# Shaping a minibinder against a Paenibacillus NlpC/P60 protein

The target is an NlpC/P60 domain-containing protein from Paenibacillus. Its site is built mostly from loops, with aromatic side chains set among lysines and arginines, and a 74-residue minibinder lays two helices across it.

Target sequence: MNNIMATRMGKTLLSIGICATLALSGSIVSDAAVMKVEAASSTSVANKVIQTGKKYMGTPYVFGAKSGRTSAFDCSSFTQYIFKKHGIKLPRSSREQSRVGTKVSKSQLKAGDLIFSDTNRDGIINHVSVYMGNNKVIHTYKRGVGVTISKFKGSAWDKTFKTARRVIK

Starting binder: QDDDDDDEDEDEYLRKRAEEELQDAQKQLQRQEQQEEQEEQGGDDDDVDEFLRQWNKDQIQEMQEVLQRLDRKQ

Co-folded model of the target and the binder:
């Protein structure tokens, strides 16, 4: 904006009314991506992880799929991949993933949290999913389904819930 | 040019995982059948229990196929 615009308006928005939230230096930056970072720094990372996961909707499930491949995933290689794309390194297995980050209660879940389930009800974690917010998870859990979005509350993943972990931040 | 050594280590790890998952799924189905014999009245969890039952059956089949492939590779 030139000096005339300094009428200022109200330009709290960088010219650009999409300025949200940013703790980012108060955010006079005209780049919309920077503005979003201010308001939702951890939420923005969670959304990016989830958007990366959605890119792979329908990708086949293969038990033991190798780390870093995108032609197939198992539950924990999927989480490992999408978090790694955003700078968050997870171990390979769901059991080991359940021990990283900060423990989160079911009532405190927010987008980007890892949810760990024991679908065999034997006390041993065997599944991991990513909470998307709005009562949904993104994950892959068996051959023939691939990467998918499932309801959380009332689902098998809720009923067999063991713990949740926050690894963003 | 290949990573035969890496494949052998990963195959042994994968075999161990598959054997554990197979055993756990079989055990859960057995437990679930015993529980269903005692509780015929069905509850709010019937659709979740059926989902888990089918999931464990699918896991058994998949783990058996994984183990068969690994046996062919020795």
């Amino acid at each position: 904006m030139n000096n005339i615009m300094a009428t200022r308006m109200g330009k709290t928005l960088l010219s650009i009314g999409i300025c949200a939230t940013l703790a980012l230096s108060g955010s006079i930056v005209s780049d919309a991506a920077v503005m979003k970072v201010e308001a939702a720094s951890s939420t923005s990372v969670a959304n990016k992880v989830i958007q990366t996961g959605k890119k792979y909707m329908g990708t086949p499930y293969v038990f033991g799929a190798k780390s870093g491949r995108t032609s197939a995933f198992d539950c924990s290689s999927f989480t490992q991949y999408i978090f790694k794309k955003h700078g968050i390194k997870l171990p390979r297995s769901s059991r080991e993933q359940s021990r990283v980050g900060t423990k989160v209660s079911k009532s405190q879940l927010k987008a980007g949290d890892l949810i760990f389930s024991d679908t065999n009800r034997d006390g041993i974690i065997n599944h991991v999913s990513v909470y998307m917010g709005n009562n949904k998870v993104i994950h892959t859990y068996k051959r023939g389904v691939g990467v998918t979005i499932s309801k959380f509350k009332g689902s098998a993943w809720d009923k067999t819930f063991k713990t949740a972990r926050r690894v963003i931040k | 040019q290949d990573d035969d050594d890496d494949d052998e280590d990963e195959d042994e790890y994968l075999r161990k995982r598959a054997e554990e998952e197979l055993q756990d799924a079989q055990k859960q189905l057995q437990r679930q059948e015993q529980q269903e014999e005692q509780e015929e009245q069905g509850g709010d969890d019937d659709d979740v229990d059926e989902f888990l039952r089918q999931w464990n059956k699918d896991q058994i089949q998949e783990m058996q196929e994984v183990l068969q492939r690994l046996d062919r590779k020795q």

All structures and outcomes here are computational predictions, untested by experiment. Each design is made from, and compared with, the best one so far, called the template.

## Both helices against the target's loops

The first design is E10W+Q28N+Q59R. In the starting binder, E10 forms a salt bridge with target K66, Q28 rests on target N120, and Q59 grazes target Y141. Predicted affinity rises, and this becomes the template. W10 lies against target G64, K66 and R92 and hydrogen-bonds to the G64 backbone, while N28 bonds to the N120 backbone. R59 only brushes target N126. The broad indole plausibly offers more than the salt bridge did, though its contribution is not isolated.

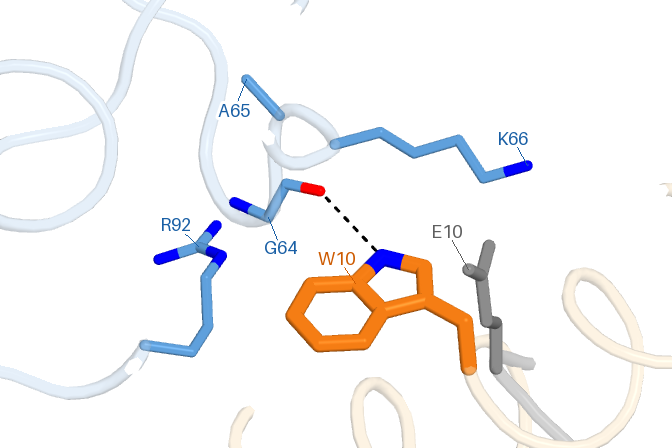
E10W, with the old side chain in gray, the new one in orange, and target G64, A65, K66 and R92 in blue. The close-ups each come from a single predicted structure, whose polar contacts are dashed; the text counts only contacts that most of the models share.

E21S+E62P+E65M replaces three binder glutamates: E21 touches target F63, E62 leans on target R143, and E65 pairs with that arginine's charge. Predicted affinity falls sharply. S21 still reaches F63, but neither P62 nor M65 holds a steady contact. Losing the acids beside R143 and putting proline into helix 2 are both likely costs.

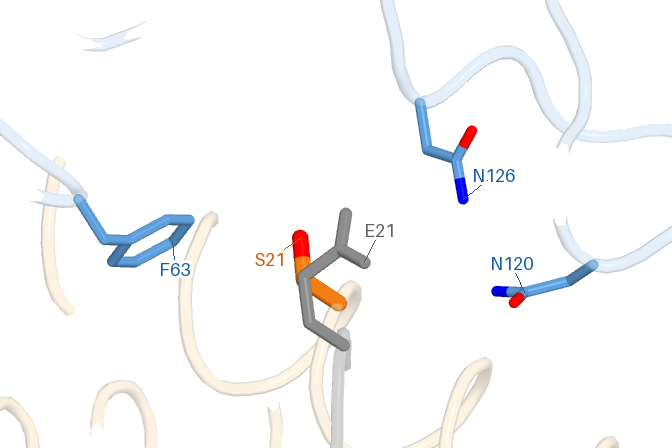
E21S beside target F63, N120 and N126.

N56T alters a helix 2 residue that only skims target T119 and N120. The substitution is predicted to stabilize the complex and is carried forward. T56 has no lasting contact itself. Elsewhere, binder N28 trades its bond to the N120 backbone for bonds to the T119 backbone and N120 side chain, and binder D49 pairs with target K159. The effect seems indirect, perhaps a change in how the helices sit.

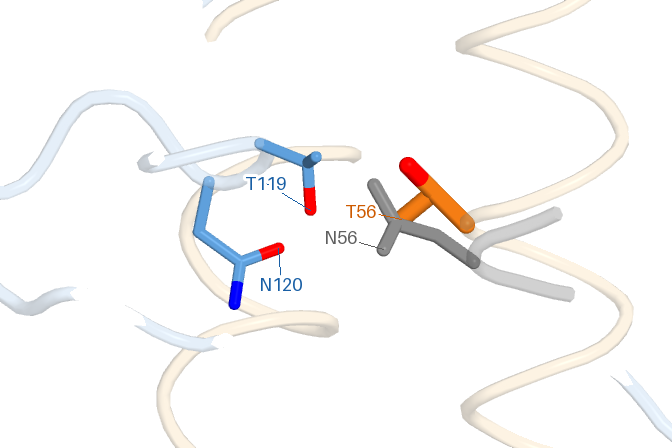
N56T near target T119 and N120.

## Acidic side chains along the interface

In D45S+E62K, the binder's loop residue D45 has been only marginally in touch with target K159, while E62 now rests on target Y61. Predicted affinity falls. S45 makes no steady contact, K62 sits close to target R143, and binder R59 loses a hydrogen bond to Y61. Repulsion between lysine and arginine is the likeliest explanation, although S45 may contribute.

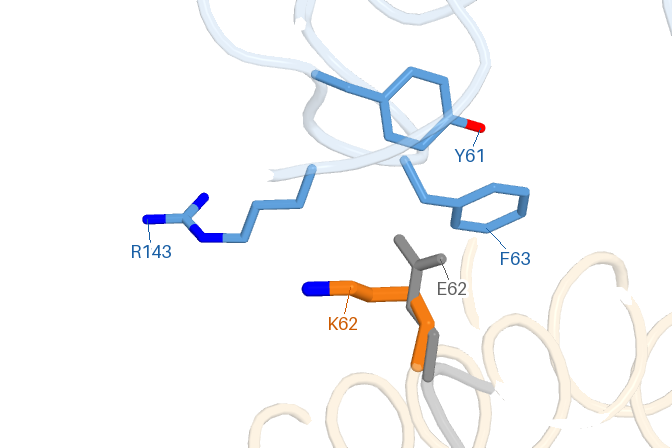
E62K with target Y61, F63 and R143.

E21R+D58K reverses two charges. In this template E21 hydrogen-bonds to target N120 and N126, and D58 forms a salt bridge with target K142. The pair is predicted to destabilize the complex severely. The binder cannot be placed with confidence, so there are no new contacts to interpret, but added positive charge probably suits this basic surface poorly.

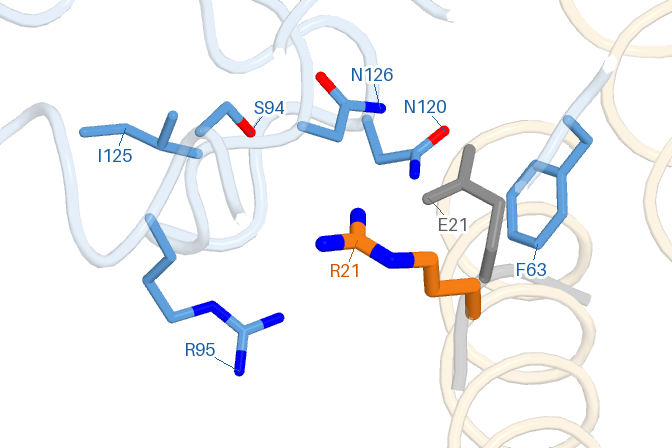
E21R laid onto the earlier design's pose, among target F63, R95, N120 and N126.

D24E+V48I lengthens two side chains. Binder D24 touches target N120 and the similarly charged D122, and V48 sits against target S155, A156 and K159. Predicted affinity is essentially unchanged, so the template stays. I48 keeps the same partners. E24 gains a salt bridge to target R95 yet remains near D122, and binder L14 slips off target F63, so gains and losses may cancel.

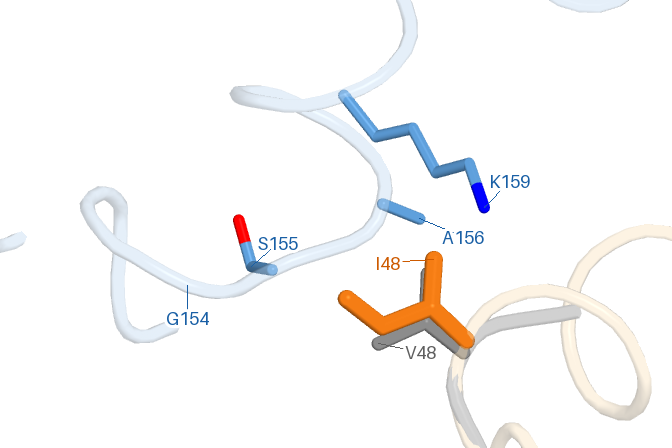
V48I against target G154, S155, A156 and K159.

## Around the aromatic side chains

Next comes R31G+W55N+M63F. Binder R31 bonds to the backbone of target N120, and binder M63 touches target F63. W55 lies across target T119, Y141 and K142, with a hydrogen bond to the Y141 backbone. A large fall in predicted affinity follows. The new phenylalanine still meets target F63, but G31 loses contact and N55 hardly reaches Y141. Binder E21 also gives up its bonds to target N120 and N126. Lost ring packing and a helix-loosening glycine could each be responsible.

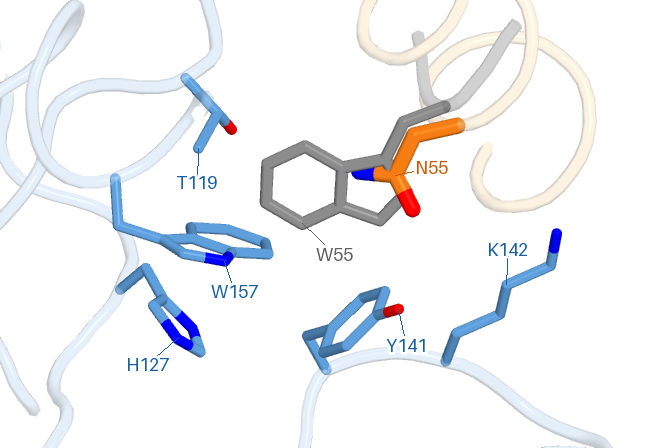
W55N among target T119, H127, Y141, K142 and W157.

W10Y exchanges the aromatic residue that covers target G64 and K66. Predicted affinity holds about level, and the template keeps W10. The tyrosine lies on K66 and hydrogen-bonds to the G64 backbone, suggesting that either ring can serve here.

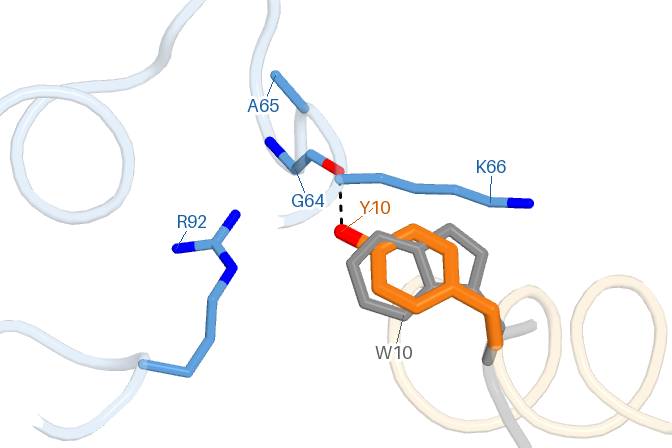
W10Y beside target G64, A65, K66 and R92.

## The faces toward target R95, F63 and R143

E20W replaces the binder's salt-bridge partner for target R95. This substitution is predicted to destabilize the complex. W20 finds target I124, but the salt bridge is gone, as are the bonds from binder E21 to target N120 and N126 and from binder N28 to the target T119 backbone. The added hydrophobic contact apparently cannot repay the disturbed polar network.

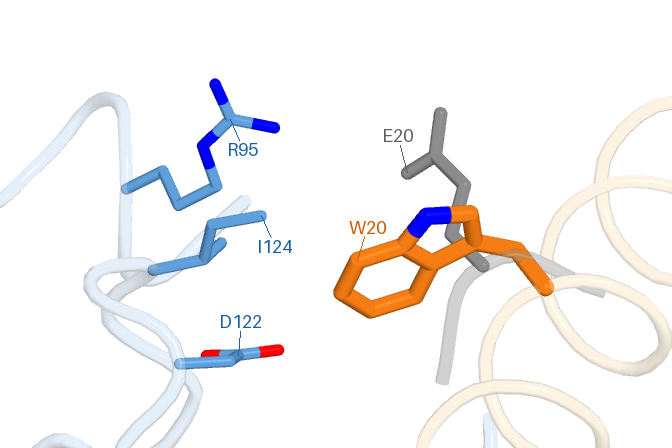
E20W near target R95, D122 and I124.

D45E+E62D swaps one acid for the other at binder D45, on the fringe of target K159, and at E62, against target Y61. There is no clear change in predicted affinity, and neither substitution is kept. E45 has no stable partner, while D62 forms a salt bridge with target R143. That gain may be offset elsewhere, since binder W55 leaves target K142 and N28 loses its bond to target N120.

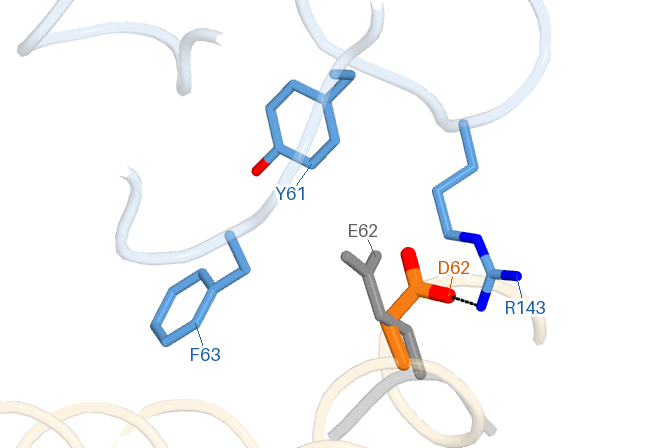
E62D with target Y61, F63 and R143.

In L14E+E62A, the outgoing leucine covers target F63 and G64, and the outgoing glutamate touches target Y61. Here predicted affinity falls. E14 retains only G64, and A62 makes no steady contact. Binder A18 and E21 move against F63, with E21 losing its bonds to target N120 and N126. A carboxylate is probably a poor substitute for leucine beside a phenyl ring, though shortening residue 62 may also matter.

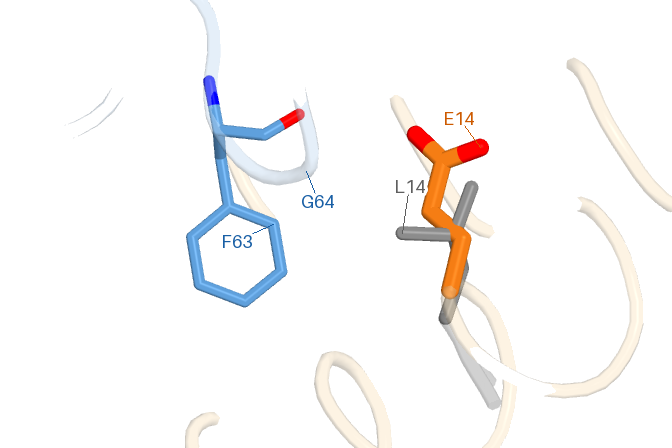
L14E beside target F63 and G64.

N28Q+D47E+E62H involves binder N28, bonded to target N120 and the T119 backbone; D47, which has no regular partner; and E62, on target Y61. Predicted affinity stays much the same, leaving the template in place. Q28 rests on target N120 and R121 without those bonds, and E47 remains free. H62 fits against target Y61, F63 and R143 and hydrogen-bonds to the arginine. Position 62 therefore seems not to require a negative charge.

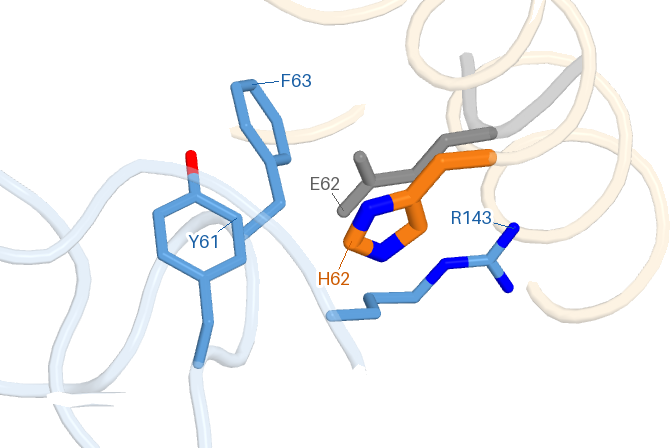
E62H among target Y61, F63 and R143.

## The target's N120 loop and the patch around Y141

D24L+W55H changes the binder aspartate next to target N120 and D122, along with the tryptophan on target T119, Y141 and K142. Together they are predicted to stabilize the complex, and both enter the template. L24 settles against target I124, while H55 keeps T119 and Y141 but lacks the K142 contact and the backbone bond. Replacing charge repulsion with hydrophobic packing at 24 is a plausible cause, with histidine preserving enough ring contact, but neither substitution is tested alone.

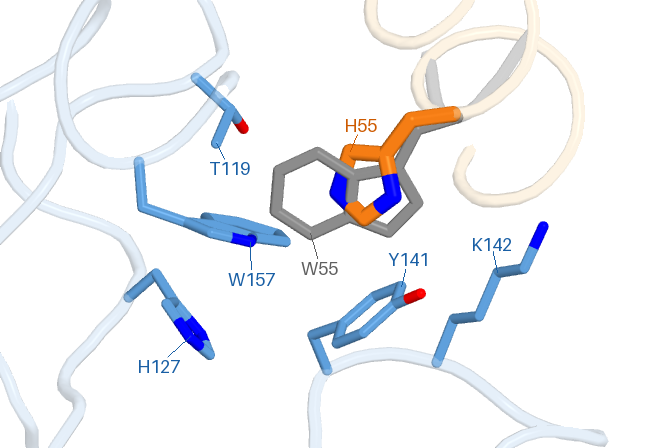
W55H among target T119, H127, Y141, K142 and W157.

E21L puts leucine in place of the binder glutamate that bonds to target N120 and N126. Predicted affinity falls with this single substitution. L21 lies on target F63 instead, and binder H55 loses touch with target T119. The glutamate's hydrogen bonds appear to be worth more than extra nonpolar contact, which also fits the earlier designs carrying serine or arginine here.

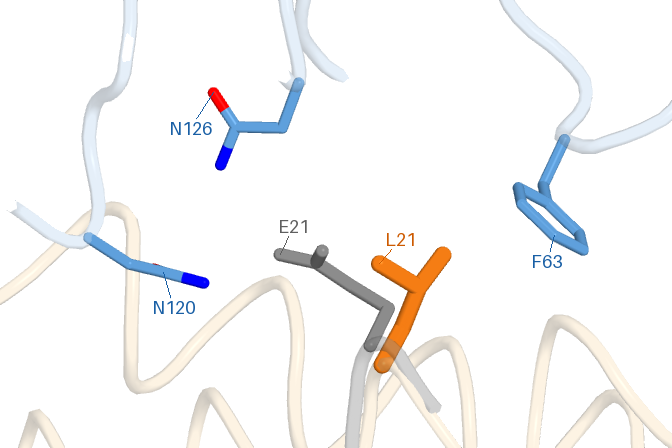
E21L near target F63, N120 and N126.

L14I+L52P+E62K alters binder L14 on target F63, L52 on target A156 and T160, and E62 on target Y61. The combination is predicted to destabilize the complex greatly, and no reliable binding arrangement emerges. Contacts cannot explain the result, but a proline within helix 2 and a lysine near target R143 are reasonable suspects.

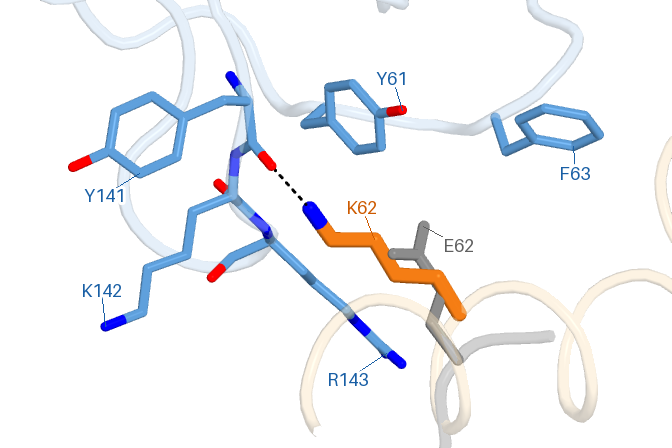
E62K with target Y61, F63, Y141, K142 and R143.

## The whole interface

The best design is E10W+D24L+Q28N+W55H+N56T+Q59R. Its predicted affinity is far above that of the starting binder, and its interface is modelled with confidence.

Final binder: QDDDDDDEDWDEYLRKRAEEELQLAQKNLQRQEQQEEQEEQGGDDDDVDEFLRQHTKDRIQEMQEVLQRLDRKQ

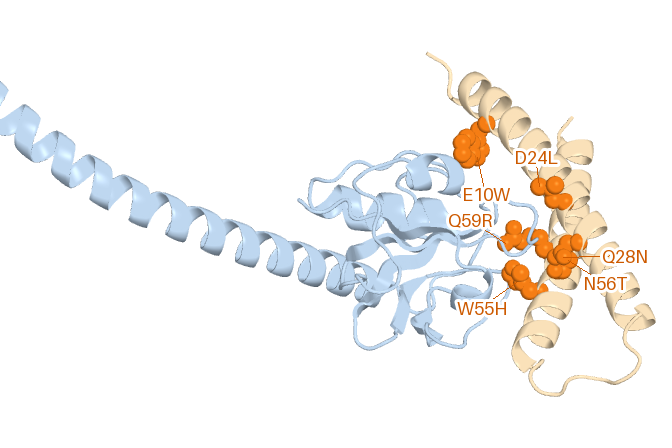
The final complex, with the target in pale blue, the binder in pale orange, and side chains that differ from the start as orange spheres.

On binder helix 1, the predictions favor tryptophan or tyrosine at 10 against target G64 and K66, and leucines at 14 and 24 against target F63 and I124. Between these, they favor glutamates at 20 for target R95 and at 21 for target N120 and N126. Binder N28 and R31 add hydrogen bonds to the backbone of the target's N120 loop.

On helix 2, the favored arrangement has hydrophobic residues at 48, 51 and 52 around target A156, a ring at 55 on target Y141, and M63 and V66 on target F63. Acids at 49, 58 and 65 meet target K159, K142 and R143. Threonine is preferred to asparagine at 56, and position 62 accommodates glutamate, aspartate or histidine. Several of these preferences rest on combined substitutions or on modelled contacts alone.

The predictions argue against trading the binder glutamates at 20 or 21 for hydrophobic residues. Less directly, they disfavor positive charge at 21, 58 or 62, an acid at 14, loss of the ring at 55, and proline or glycine within the contact helices.